The target is an OmpA-like domain-containing protein from Bacteroidota.

Target sequence: MKKIFLFSVSAAVLFFAACKQQQIVVNPGAVVSKDGTDDGLKNVKSEFEDASRTDEGIKFTLSSDVLFPTNSSYLTDKAKVELTKLAKLMKDDKSKKIRVDGHTDATGEEGYNVWLSDKRAASVKKYLEEAGVSGGRISTKGFGPSKPVADNKTADGRQKNRRVEVTILK

Starting nanobody, numbered sequentially along the chain: QVQLQESGGGLVQPGGSLRLSCAASGSISSDYAMGWYRQVPGKERELVATIEDDGDTDFADSARGRFTISRGNAKNTVYLQMNNLKPEDTAVYYCWSFNIKNRSYSTWGQGTQVTVSS

This is the structural model for those sequences.
Amino acid sequence: MKKIFLFSVSAAVLFFAACKQQQIVVNPGAVVSKDGTDDGLKNVKSEFEDASRTDEGIKFTLSSDVLFPTNSSYLTDKAKVELTKLAKLMKDDKSKKIRVDGHTDATGEEGYNVWLSDKRAASVKKYLEEAGVSGGRISTKGFGPSKPVADNKTADGRQKNRRVEVTILK
Amino acid sequence: QVQLQESGGGLVQPGGSLRLSCAASGSISSDYAMGWYRQVPGKERELVATIEDDGDTDFADSARGRFTISRGNAKNTVYLQMNNLKPEDTAVYYCWSFNIKNRSYSTWGQGTQVTVSS
């Protein structure tokens, strides 16, 4: 019976569970920072692959084309999946604040784009609050087209500029 | 065609207050947003506060709790009450309007200078 349970644990599967000792060594690989972020970047990258360290904290980007319909600040179902992941990260570490920055490409009217990007950032905040993240931990700002990260002359560049940037602050 | 005229800017000491007014000439239809942006020379315009025709308001984080925005009875006028002013509030303040329903172009005022200095 017990050796059969060596099998039972679907030997391959229990070697994943036997990697519990690997989870035990979280300190060597997961918690390398002394700034109060345990394995912060690794945890964020596990949900948001483009996450990177910056001077302000850990930053990642969500495409506005995924989060919102055109000319709308209402969240898509895909947006809600992504933001539920962020809400979990924030609830798992209540010591952190986040900043949500809305951006557009340079097409269309600038005042409208600033207004839309503000409303979009506010929609993200509202969803995170509904998911249990304290509103005091979330700041928002819309930049419209003023902070491009790619060439607005190309379709690919405009798509990269249509984004919400999330910074998990130090 | 709507035209916007700001008034109420000026020089004020830190901790002081100002009330900006924006009067629209012409007819503003329903389904509009109006509000205030500000610009420091050499920087982008930034949103300060907006109010929609249904009374929904929004504020930049730097203004929240210190500024309030309201409409006049005729709905052709928007007011920005600015309290506890700080030197970093020094800027040209622009009135702005936008028709939300048809998403046409923005209309901007000429700007009014607010200077917070001792």

Every structure and binding outcome here is a prediction from a modelled interface, not a measurement.

The first mutant combines F98->Y and S106->G in the binder's CDR3, where F98 rests against target Y112 and S106 hydrogen-bonds to target E109. If both changes are made, binding is predicted to be poorer than for the starting design, which remains the baseline, the best design so far. The mutant has no reliable bound model. The added hydroxyl may fit badly, or glycine may cost a hydrogen bond and loosen the loop, but the two effects cannot be separated.

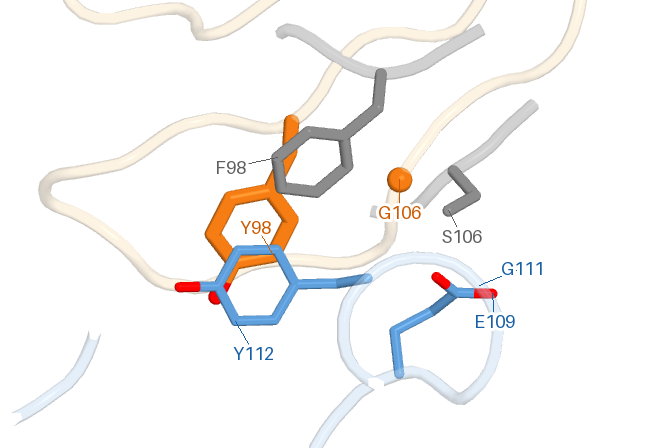
F98->Y and S106->G, with old side chains in gray, new ones in orange, and target E109, G111 and Y112 in blue. Throughout, dashed lines are the polar contacts of just the one model drawn; the text counts only contacts that most of the models share.

The next mutant pairs D58->A in CDR2 with F98->R. D58 only grazes target D118 and K119, while F98 lies against target Y112. The predicted direction for binding is downward. No dependable pose emerges. Trading an aromatic ring for a flexible, charged chain is a plausible cause, though D58->A may contribute.

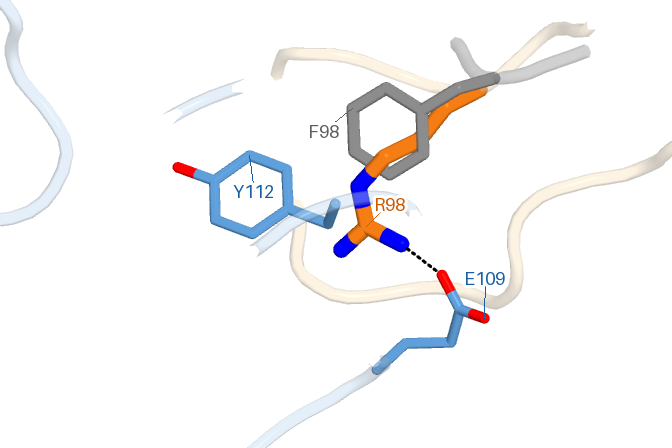
F98->R beside target E109 and Y112.

A33->I changes a CDR1 alanine that just reaches target W115. Computationally, this mutant binds more favorably than the baseline, and the change is kept. I33 packs against both Y112 and W115 of the target, suggesting that it fills space alanine leaves empty. Elsewhere, binder T50 and D61 gain hydrogen bonds to target W115 and T140, respectively, and binder W96 now meets target Y112.

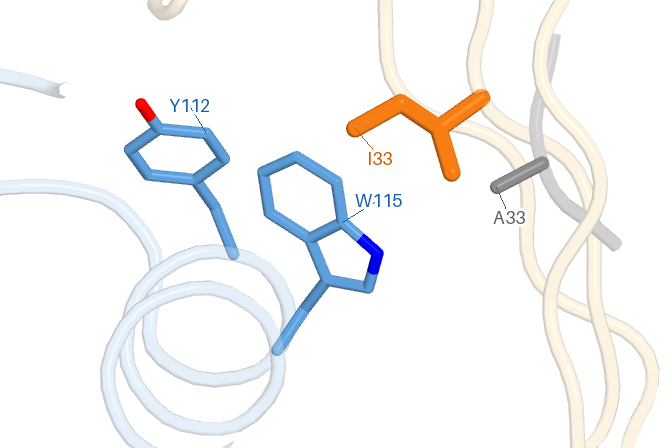
A33->I beside target Y112 and W115.

I33->V comes together with T50->V in CDR2. I33 contacts target Y112 and W115, and T50 both touches and hydrogen-bonds to that tryptophan. The mutant's modelled affinity appears far lower than the baseline's, and its placement is uncertain. Valine resembles threonine in shape but has no hydroxyl, so a lost hydrogen bond is one candidate and reduced packing at position 33 another.

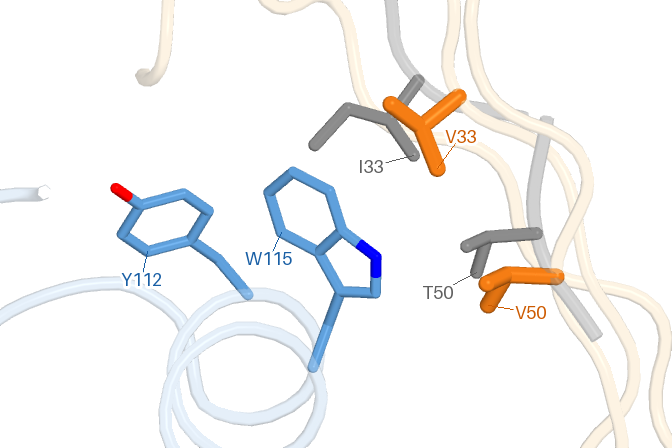
I33->V and T50->V with target Y112 and W115.

W96->F alters the CDR3 tryptophan that lies against target G111, Y112 and W115. The prediction is that it makes the nanobody a much less potent binder than the baseline. There is no trustworthy pose to inspect, but phenylalanine may cover less surface while also giving up the ring NH, a potential hydrogen-bond donor.

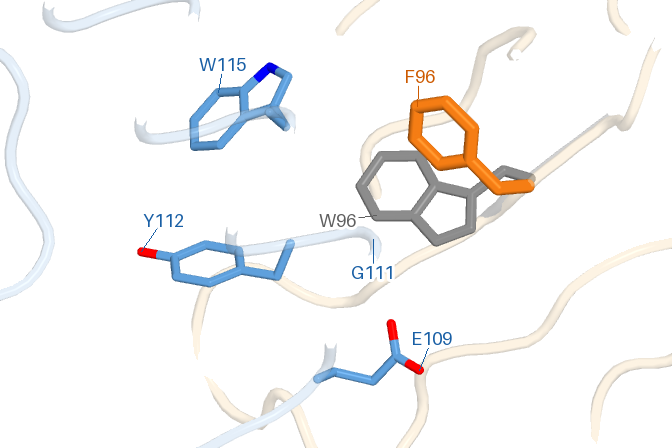
W96->F with target E109, G111, Y112 and W115.

W96->H replaces the same tryptophan, with its contacts to target G111, Y112 and W115. This change is expected to strengthen the complex, and it joins the baseline. H96 still touches target G111 and adds a hydrogen bond to target E109, which phenylalanine cannot offer and which may offset the smaller ring.

The wider interface shifts too. Binder framework residue E44 gains a salt bridge to target K141 and contact with target F143, and binder E46 packs against that lysine. Binder T50 loses its hydrogen bond to target W115, and binder E52 and D56 lose their salt bridges to target K119.

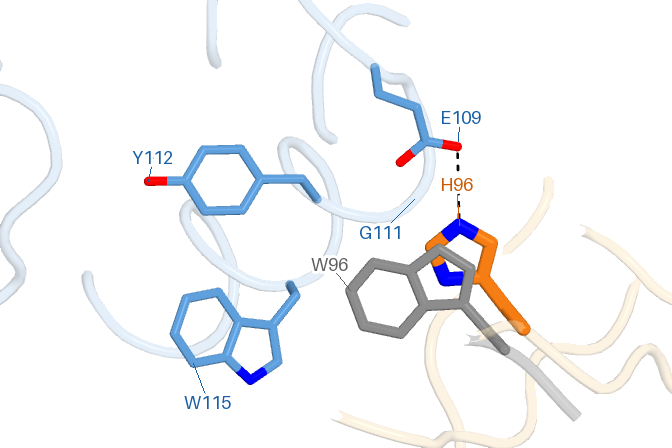
W96->H with target E109, G111, Y112 and W115.

H96->N and S106->Y together replace two residues that hydrogen-bond to target E109, with H96 also touching target G111. With both changes made, predicted binding is far poorer than the baseline's. Both new residues merely brush target E109, and N96 only skims target G111. Binder R45 gains a salt bridge to target E110 and binder W108 packs against it, while binder D61 loses its bond to the backbone of target T140. The new contacts apparently cannot make up for the lost hydrogen bonds.

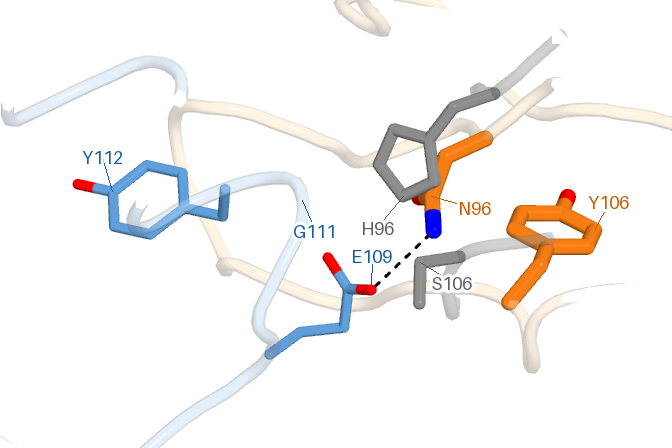
H96->N and S106->Y with target E109, G111 and Y112.

S106->H alone replaces the serine that touches and hydrogen-bonds to target E109. Relative to the baseline, computed binding moves sharply downward. The mutant finds no convincing position on the target, perhaps because a ring is too bulky for the space that serine occupies.

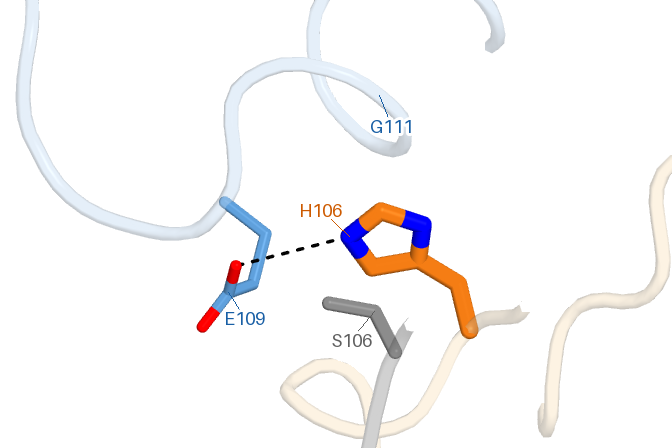
S106->H beside target E109 and G111.

S106->V puts a branched, nonpolar side chain in place of that same partner of target E109. Computationally, the mutant binds less favorably than the baseline. V106 still rests on the glutamate but cannot hydrogen-bond to it through its side chain, which probably explains the loss. The milder penalty than with histidine suggests that size matters as well.

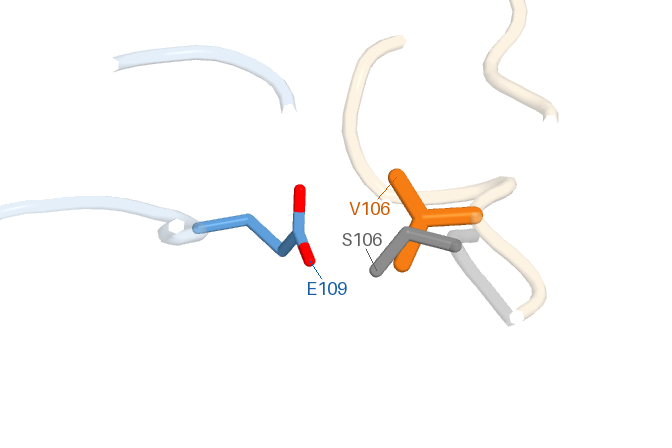
S106->V beside target E109.

I33->A restores the original alanine where isoleucine now leans on target W115. Predicted affinity seems lower than that of the baseline. A33 makes no lasting contact with the target, although binder E52 recovers its salt bridge to target K119. Hydrophobic bulk at position 33 thus appears useful with either tryptophan or histidine at binder position 96.

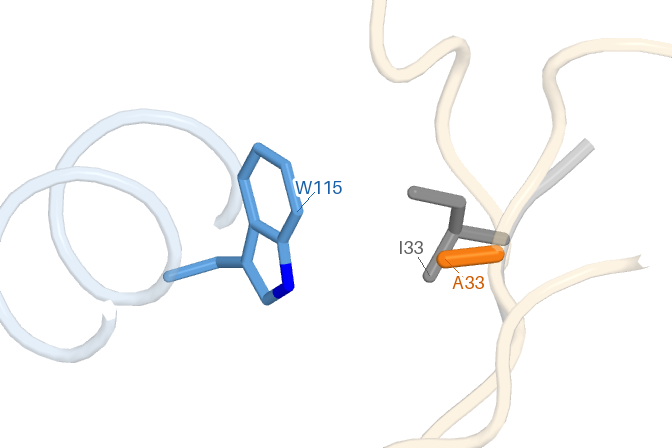
I33->A beside target W115.

H96->N is next paired with R103->F, also in CDR3. H96 bonds to target E109 and touches target G111, while R103 lies along target Y112. The pair is predicted to leave the binder far less potent than the baseline. Without a credible pose, contacts cannot explain the result. Both mutants containing N96 fare badly, hinting that asparagine is too short, but neither tests it alone.

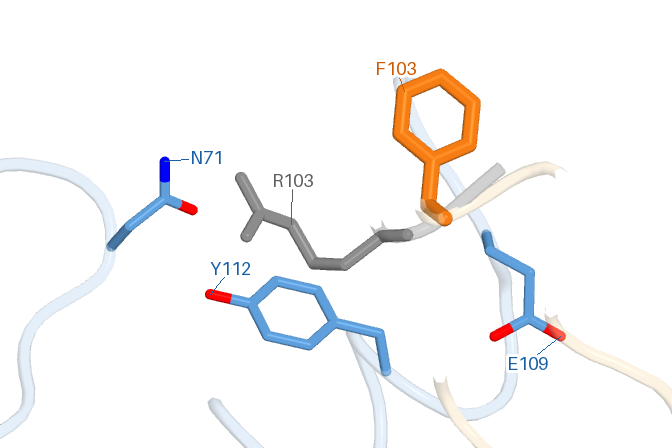
R103->F laid onto the earlier design's pose, with target N71, E109 and Y112.

F98->V changes the residue that now contacts both Y112 and W115 of the target. It is expected to weaken the complex greatly compared with the baseline. The bound arrangement is unresolved, but valine presumably lacks the reach and flat face needed to lie against these aromatic side chains.

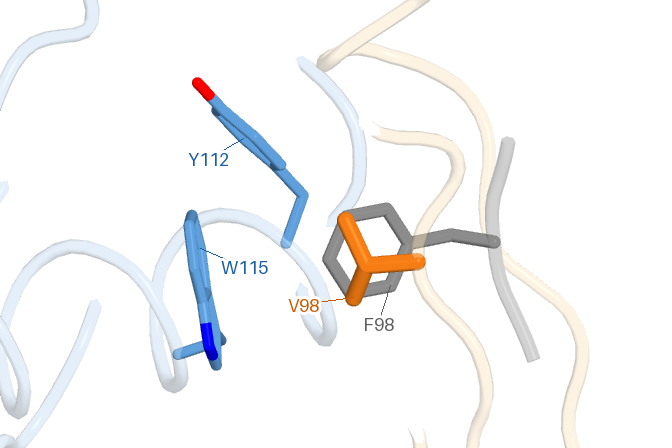
F98->V beside target Y112 and W115.

F98->T puts a small polar residue at the same contact with target Y112 and W115. If it is made, binding is predicted to be far poorer than the baseline's, again with no reliable pose. Threonine and valine are similar in shape and fare alike, which points to loss of the ring as the likely problem.

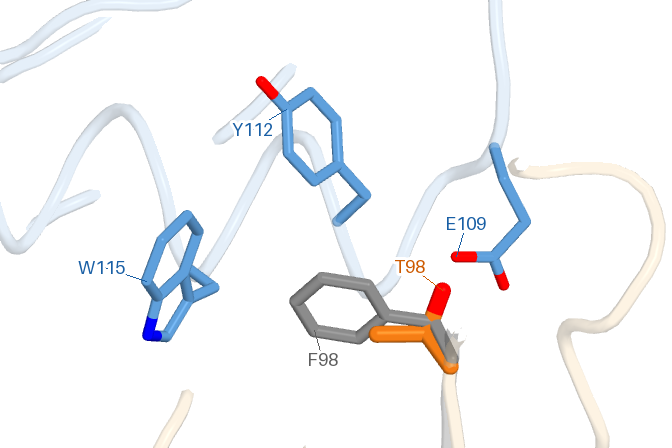
F98->T laid onto the earlier design's pose, with target E109, Y112 and W115.

T50->S is combined with Y105->Q in CDR3. In the baseline, T50 touches target W115 without a hydrogen bond, and Y105 has no persistent target contact. The predicted direction for binding is upward, and both changes are carried forward. S50 hydrogen-bonds to target W115, binder E52 regains its salt bridge to target K119, and Q105 makes no steady contact. Removing the methyl may let the hydroxyl orient better, though an indirect contribution from Q105 cannot be excluded.

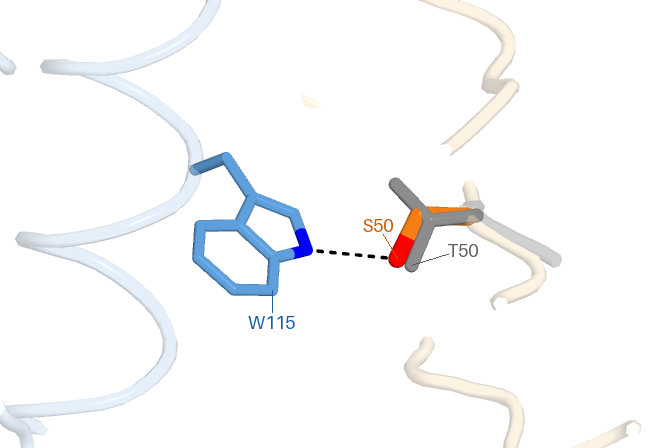
T50->S beside target W115.

S106->H is tried on this new baseline, where serine rests against target E109 without a hydrogen bond. Computationally, the mutant binds much less favorably, and it cannot be placed with confidence. Since there is no serine hydrogen bond to the target to lose this time, crowding becomes the more likely explanation.

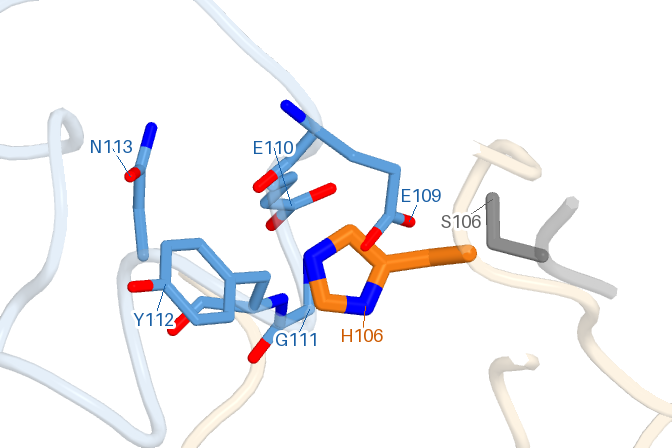
S106->H laid onto the earlier design's pose, with target E109 through N113.

H96->W returns tryptophan to the site where histidine bonds to target E109 and touches target G111. Modelled affinity seems about the same as the baseline's, so H96 stays. W96 trades the hydrogen bond for packing across target G111, Y112 and W115. Binder I33, E52 and D58 gain packing with target Y112, W115 and K119, respectively, while binder Y37, E46 and F98 lose it with target G111, K141 and W115. These exchanges appear to cancel, so histidine's earlier advantage probably depends on the surrounding sequence.

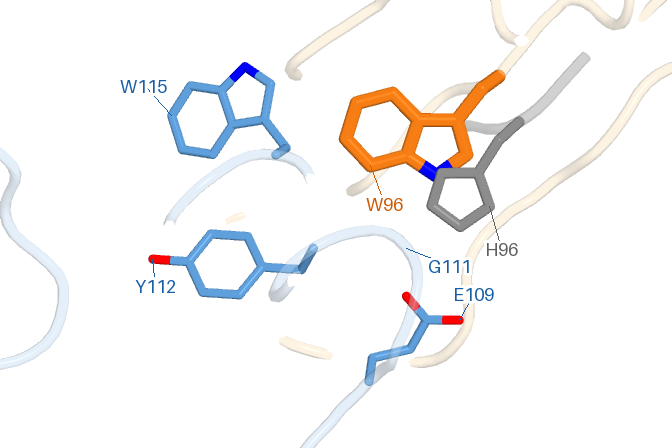
H96->W with target E109, G111, Y112 and W115.

I33->V is combined with D58->L. I33 touches target W115, and D58 sits close to the similarly charged target D118. The pair is predicted to make the binder more potent than the baseline, and both changes are kept. V33 holds the tryptophan contact, and L58 packs against target D118 and K119. Binder H96 adds packing with target E109, while binder D61 loses a hydrogen bond to target T140 but has one to its backbone. Replacing charge repulsion with packing is a plausible reason for the gain, although neither change is tested alone.

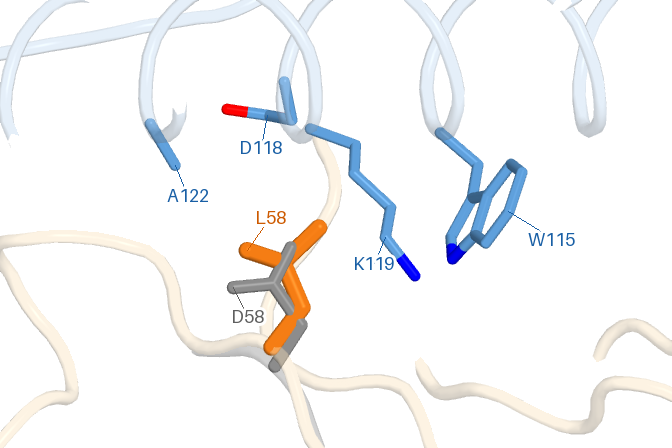
D58->L with target W115, D118, K119 and A122.

This mutant is the best design overall and is predicted to bind far better than the start, with a confidently modelled interface. It carries A33->V, T50->S, D58->L, W96->H and Y105->Q.

Final sequence: QVQLQESGGGLVQPGGSLRLSCAASGSISSDYVMGWYRQVPGKERELVASIEDDGDTLFADSARGRFTISRGNAKNTVYLQMNNLKPEDTAVYYCHSFNIKNRSQSTWGQGTQVTVSS

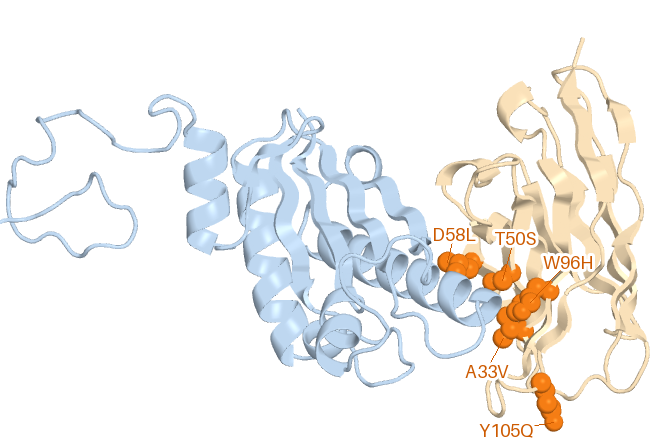
The whole final complex, with the target in pale blue, the binder in pale orange, and side chains that differ from the start as orange spheres.

The predictions favor a binder that covers the target's helical face around Y112 and W115 with hydrophobic side chains and offers polar partners around it. On the binder, that means phenylalanine at 98, isoleucine or valine at 33, and a small hydroxyl-bearing residue at 50 to bond with target W115. Position 96 suits either histidine, which bonds to target E109, or tryptophan, which packs more broadly. Serine is the best residue tried at 106. Leucine appears to suit position 58 better than an acid facing target D118, though the evidence at 50 and 58 comes only from paired changes.

Around this core, the final model pairs binder E52 and D56 with target K119, binder E44 and E46 with target K141, and binder E44 with target K147 as well. Binder Y37 bonds to the backbone of target G111, and binder L47, R103 and W108 meet target D118, Y112 and E109, respectively. These contacts look worth preserving, although none is tested on its own. The predictions argue against alanine at 33, phenylalanine at 96, small branched residues at 98, and bulky or nonpolar residues at 106, and less directly against asparagine at 96.